A proline in a surface loop of bacterial cysteine dioxygenase marked the site addressed by this nanobody, offering a rigid, nonpolar ring for side chains to rest against. All structures and binding effects described here were model predictions, and experiments might show otherwise.

Target sequence: MAIGAARMRDTFEAYIDEVRSVWGDGKDGQLPFKVKALMEKLFASTSPQDGWMARLIGEAKPSRELYRDPDCGFIQMGHVHAQGHGNLPHDHGPCWVIYGSYSGVTEITLYRRTDDGKEPGRAALEKKALHRLSPGVVQPYLPGDIHSTKAVEGPAVVFRFLSYDLEKIERHRYNMEKGTIALV

Starting nanobody: QVQLVESGGGMVQPGGSLRLSCAASGFTIITYVMSWVRRAPGKGPEWVSVILGKNALTSYADSVEGRFTISRDNAKNTLYLQMNSLKPEDTALYYCARVEFIGEDSPSYYWGQGTQVTVSS

Predicted structure:
Amino acid sequence: MAIGAARMRDTFEAYIDEVRSVWGDGKDGQLPFKVKALMEKLFASTSPQDGWMARLIGEAKPSRELYRDPDCGFIQMGHVHAQGHGNLPHDHGPCWVIYGSYSGVTEITLYRRTDDGKEPGRAALEKKALHRLSPGVVQPYLPGDIHSTKAVEGPAVVFRFLSYDLEKIERHRYNMEKGTIALV
Amino acid sequence: QVQLVESGGGMVQPGGSLRLSCAASGFTIITYVMSWVRRAPGKGPEWVSVILGKNALTSYADSVEGRFTISRDNAKNTLYLQMNSLKPEDTALYYCARVEFIGEDSPSYYWGQGTQVTVSS
Repeated sequence: MAIGAARMRDTFEAYIDEVRSVWGDGKDGQLPFKVKALMEKLFASTSPQDGWMARLIGEAKPSRELYRDPDCGFIQMGHVHAQGHGNLPHDHGPCWVIYGSYSGVTEITLYRRTDDGKEPGRAALEKKALHRLSPGVVQPYLPGDIHSTKAVEGPAVVFRFLSYDLEKIERHRYNMEKGTIALV
Repeated sequence: QVQLVESGGGMVQPGGSLRLSCAASGFTIITYVMSWVRRAPGKGPEWVSVILGKNALTSYADSVEGRFTISRDNAKNTLYLQMNSLKPEDTALYYCARVEFIGEDSPSYYWGQGTQVTVSS
């Protein structure tokens, strides 16, 4: 009987166990930074030849759910993005998110709202900051942060940690050219 | 016109070596995920190896790790597979493949014609 196979932990399983161990009730303001540090450790300890990473890279899917925690509610996503892959500005409502670059370079643009929020369907944005996520860099984005991403040196291998299931919350997508905001 | 042309296959005895080449035209291989895939007689495709990104991140199937090496020459726009310590189980038609990112959830592949590798006594 291969008891070790059922009980052996790869680096991804160890990472998930560590996230669970620091999660508490999920409301600690330092939690995004603790998970950032754990993701940095995951990247530092994981070779492209490690089984779970090799499978992710070899399958090369643009978006893949790697883990969904049934108790704490967090979700770990993995992505292989083409050169130039990107999205429009969006938020994650009450959720915080972490982007980690394992390979390639992803730029993340932060935005601020410049309107007063009183006209339904309308929002004006301006760029606030630009973050360059080179290999090994991990960056949290807090509740309410409006951001967009672009793979500027692709293909890129990107890990995205979600503090909660985004399909179960109210969140928005923005169009800067048209000055619009819509529910996702 | 996008083309992938594989070469370097042949017959070799167990324990021997071969080097496969894949000449790419119509696109620049460094900006894509490039892969070797093989199809043994009577079997479906089996992923062998992948190379991606500016820093040449590589990964291998368990069955070939330590024996096969994927590489590329960006100036010649050419992908390689160095195959050492070949086994009869490595007998297959070997394809060079470019990963296509069509939609958010499903890559597809552009395939070359393949090159036959036969390992037998």

With each chain numbered sequentially, rather than by an antibody scheme, that proline was Pro155, and the binder's Val33 and Leu52 lay against it. The binder's CDR2 also reached target Pro48, Gln49, Ala54 and Ile57, while CDR3 covered target Ala60 through Ser63.

Following E104Y, the nanobody was predicted to bind less tightly than the starting design. Its Glu104, in CDR3, had shared a backbone-to-backbone hydrogen bond with target Ser63, whereas the mutant could not be placed reliably. That bond needed no particular side chain, so it did not explain the result.

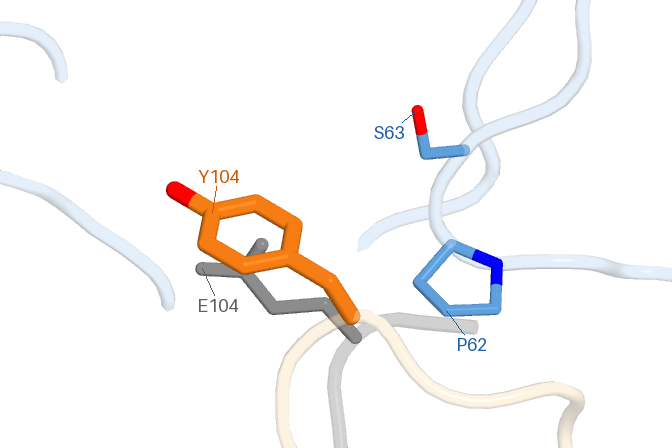
E104Y near target Pro62 and Ser63, with the old side chain gray, the new one orange and target residues blue. Only one of the repeated predictions is pictured each time, with dashes for its possible hydrogen bonds; the text goes by what most predictions agree on, which may be fewer bonds.

The L52P/S59T mutant looked like a step backward in predicted binding. Binder Leu52 had rested on target Pro155, while binder Ser59 hydrogen-bonded to the backbone of target Pro48 and touched Ala54. No dependable complex emerged. Proline may have constrained CDR2, or threonine crowded its neighbors.

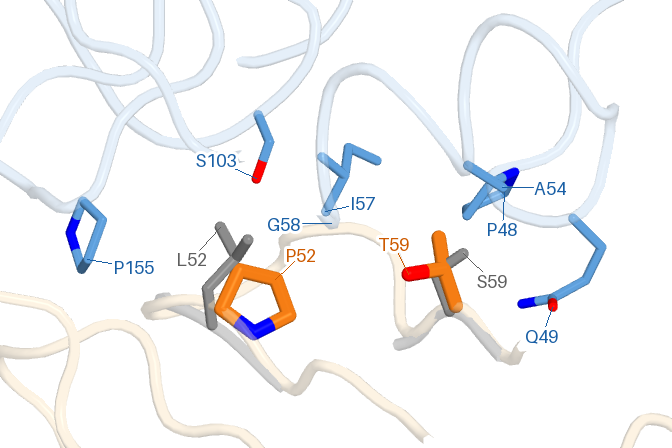
L52P and S59T laid onto the earlier pose, near target Pro48, Ala54 and Pro155.

S59N with G103M seemed to diminish predicted affinity. The binder's small Ser59 had fitted beside target Pro48, and its Gly103 had only grazed target Pro62. With both enlarged, the binding orientation became uncertain, perhaps through crowding or lost CDR3 flexibility.

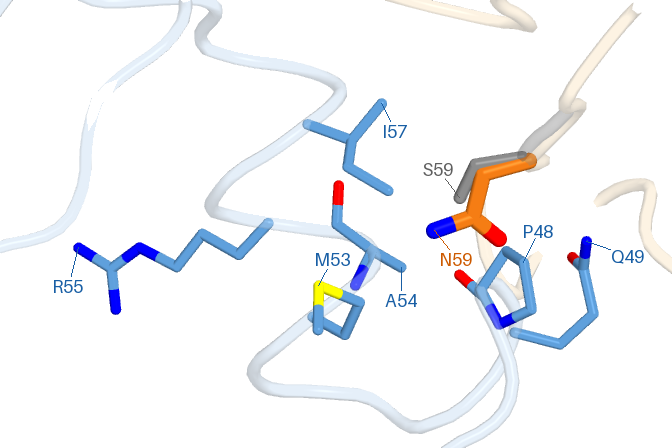
S59N laid onto the earlier pose, near target Pro48, Gln49 and Ala54.

Owing to S59L and D105S, the modelled complex weakened and had no well-defined arrangement. Leucine lacked the hydroxyl that binder Ser59 had offered to target Pro48, a plausible cost. Binder Asp105 had only brushed target Pro62 and Ser63, but losing its charge could also have mattered.

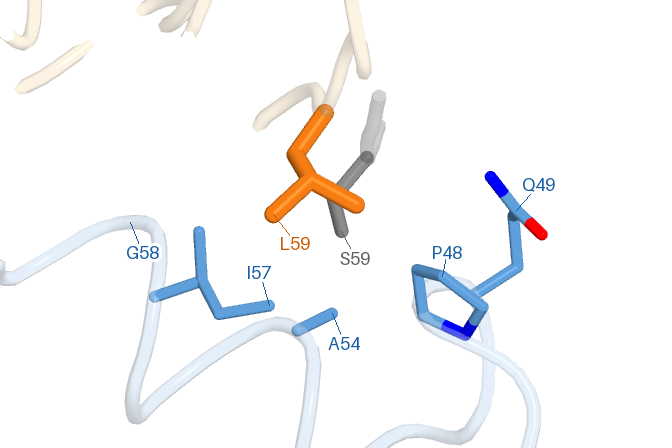
S59L beside target Pro48, Gln49, Ala54 and Ile57.

After K54D, the nanobody was expected to bind less tightly. Its Lys54 had made glancing contact with target Glu153, and the aspartate mutant found no convincing position. Replacing a positive charge with a negative one near a glutamate may have turned attraction into repulsion.

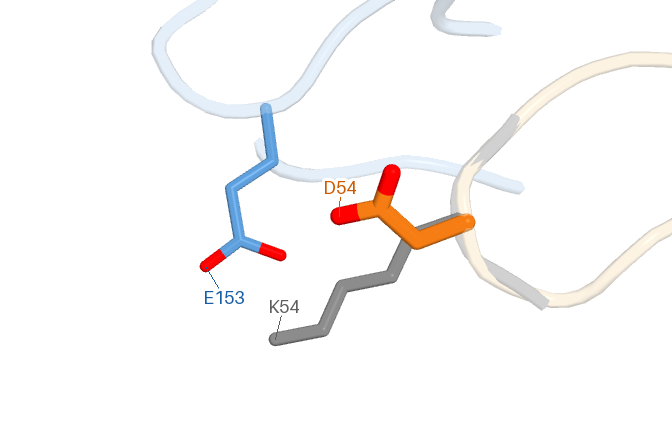
K54D laid onto the earlier pose, near target Glu153.

The Y32N/Y109W mutant looked like an improvement in predicted binding over the starting design. Binder residue 32 skimmed target Pro155 both before and after. At binder position 109, tryptophan kept tyrosine's light contact with target Gly58 and Glu59 and extended it to Ala60. The larger ring may have covered this surface better, although neither mutation was tested alone. Both were carried forward.

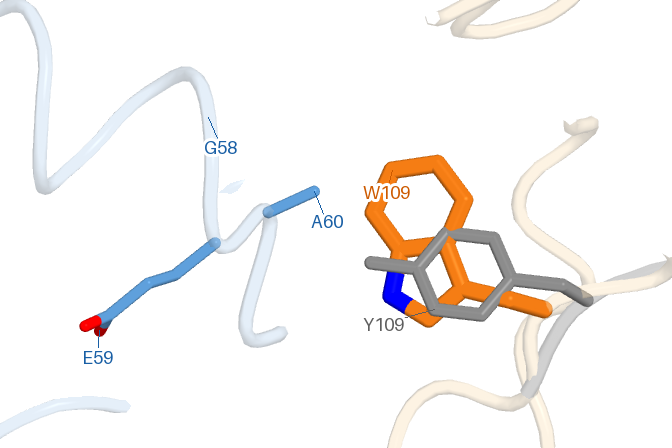
Y109W beside target Gly58, Glu59 and Ala60.

L52Q seemed to diminish predicted affinity sharply relative to the new best design so far. Binder Leu52 had supplied a hydrocarbon surface for target Pro155, and glutamine left no trustworthy pose. Its polar amide was probably a poor partner for that ring.

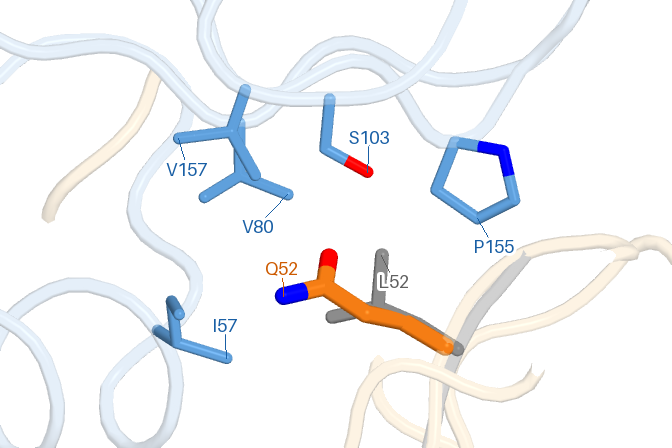
L52Q laid onto the earlier pose, near target Ile57, Pro155 and Val157.

With V33L and K54R, the computed complex weakened greatly, and its geometry became doubtful. Binder Val33 had sat against target Pro155, and binder Lys54 just within reach of target Glu153. Both mutations preserved chemical character while adding bulk, suggesting that size or shape mattered in at least one place.

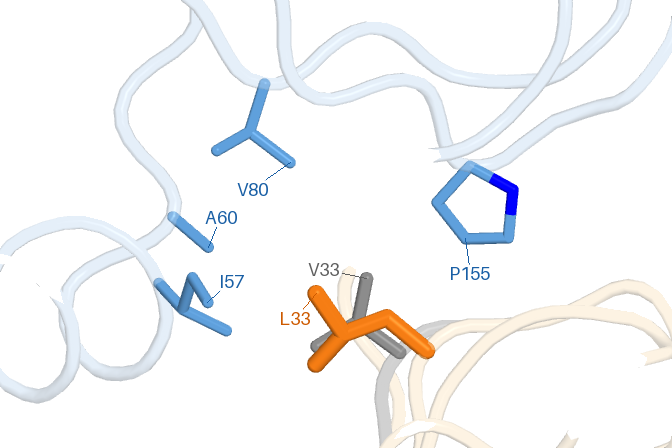
V33L among target Ile57, Ala60, Val80 and Pro155.

Following G53S, the nanobody was predicted to bind far less tightly. Its Gly53 had scarcely touched target Pro155, yet the serine mutant could not be positioned with confidence. Glycine may have been needed for lack of room, or for a CDR2 backbone conformation that other residues adopt poorly.

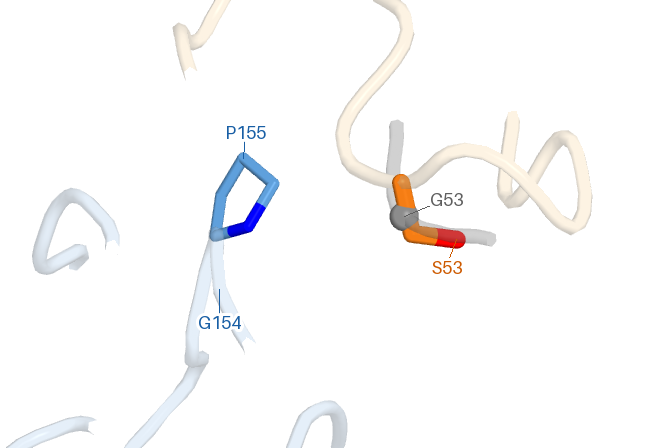
G53S beside target Gly154 and Pro155.

The G53S/S59T mutant looked like a long step backward in predicted binding. It altered the binder's glycine near target Pro155 and its serine against target Pro48 and Ala54, again leaving no reliable pose. Since G53S alone had been very damaging, this revealed little about threonine.

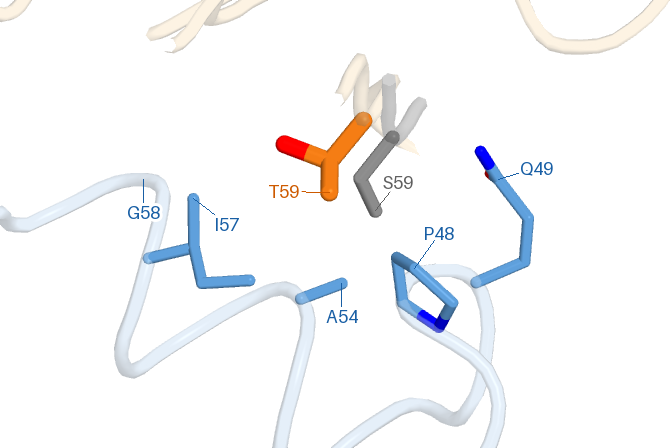
S59T beside target Pro48, Gln49, Ala54 and Ile57.

L52I with T58N seemed to enhance predicted affinity. Binder Ile52 kept leucine's contact with target Pro155 and added target Ile57. Binder residue 58, by then only brushing target Pro48, also grazed Ile57 as asparagine. Nearby, binder Ser59 gained a hydrogen bond to target Gln49 and packing against Ile57. Isoleucine may have suited this patch by being nonpolar without proline's backbone restriction, but the gain belonged to the pair. Both mutations joined the best design so far.

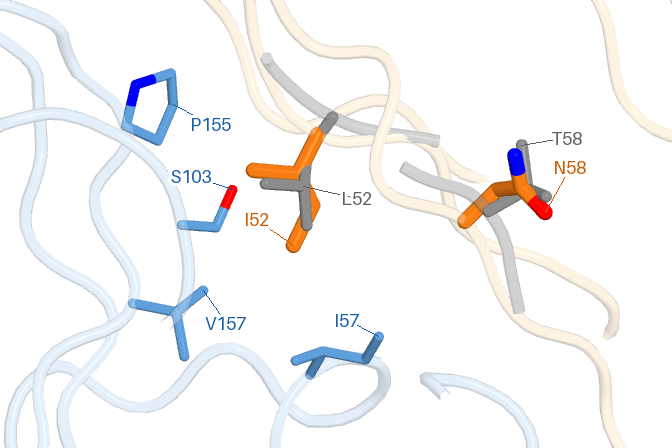
L52I and T58N with target Ile57, Ser103, Pro155 and Val157.

Owing to K54S, the modelled complex weakened severely. Binder Lys54 had met target Glu153 only lightly, but serine, like aspartate earlier, left the pose unresolved. Because even a neutral replacement was costly, lysine's positive charge or long reach probably contributed more than its contact suggested.

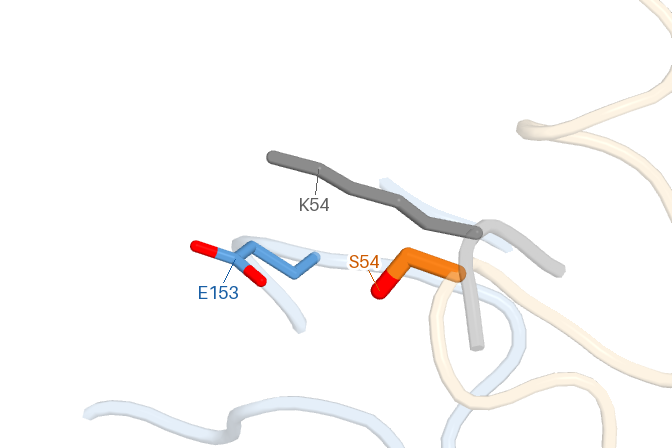
K54S near target Glu153.

Following P107R, the nanobody was predicted to bind much more tightly. Its Pro107 had leaned on target Lys61. Arginine lay against both Lys61 and Pro62 and hydrogen-bonded to the backbone of target Glu59. A long side chain ending in hydrogen-bond donors apparently suited this stretch, and removing proline may also have relaxed CDR3. The mutation was kept.

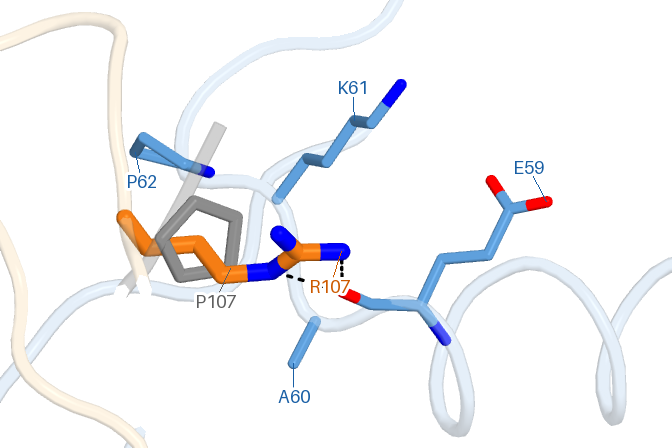
P107R beside target Glu59, Ala60, Lys61 and Pro62.

The E104V/W109K mutant looked like a major setback in predicted binding against the best design so far. Binder Glu104 had by then only skimmed target Pro62, and valine packed against Ser63. Binder Trp109 had settled onto target Ala60, whereas lysine found no steady partner. Elsewhere, binder Asp105 gained a salt bridge with target Lys61, and binder Ser106 bonded to the target backbone at Glu59 and Ala60. However, the hydrogen bonds from binder Ser59 and Arg107 disappeared. The interface had apparently shifted, and the new contacts did not compensate.

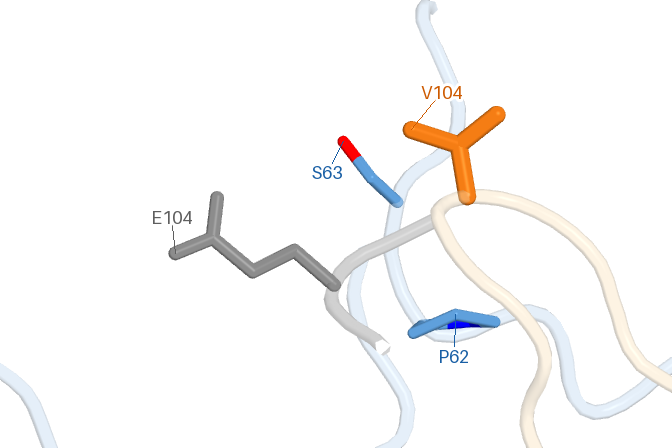
E104V near target Pro62 and Ser63, with the old binder laid onto the new pose.

R107Q with W109R seemed to diminish predicted affinity. Binder Gln107 retained the bond to target Glu59 and the contact with Lys61, but lost Pro62. Binder Arg109 exchanged tryptophan's packing on target Ala60 for a hydrogen bond to the backbone of Gly58, while binder Val99 took up contact with Ala60. The lost packing may have outweighed these gains, and neither mutation was kept.

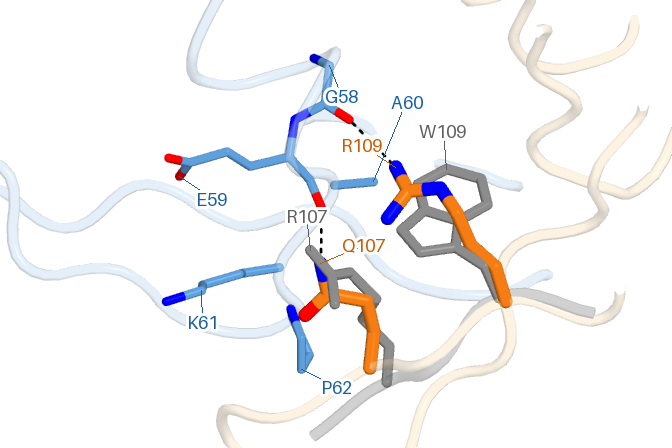
R107Q and W109R along target Gly58 through Pro62.

The best design overall combined Y32N, L52I, T58N, P107R and Y109W. It had a confidently modelled interface and was predicted to bind far better than the starting nanobody.

Final sequence: QVQLVESGGGMVQPGGSLRLSCAASGFTIITNVMSWVRRAPGKGPEWVSVIIGKNALNSYADSVEGRFTISRDNAKNTLYLQMNSLKPEDTALYYCARVEFIGEDSRSWYWGQGTQVTVSS

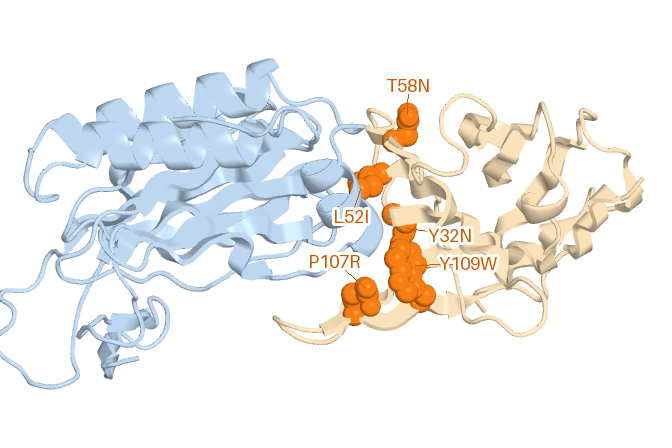
The whole final complex, with the target pale blue, the binder pale orange and side chains that differ from the start as orange spheres.

The predictions favored a binder that covered target Pro155 and Ile57 with aliphatic side chains, supplied by Val33, Val50, Ile52 and Leu57. Aromatic binder residues extended the interface: Trp47 on target Gly58, Phe101 on target Pro62, Val80 and Ala82, and Trp109 on target Ala60. Hydrogen-bond donors addressed the target backbone, with the binder's small Ser59 at Pro48 and its long Arg107 at Glu59, the latter being the only gain traced to a single mutation.

The predictions also favored keeping binder Gly53 and Lys54, and avoiding glutamine at position 52 and tyrosine at 104. Every mutant that replaced binder Ser59 or put a positive charge at position 109 fared worse too, although each carried a second mutation that may have shared the blame.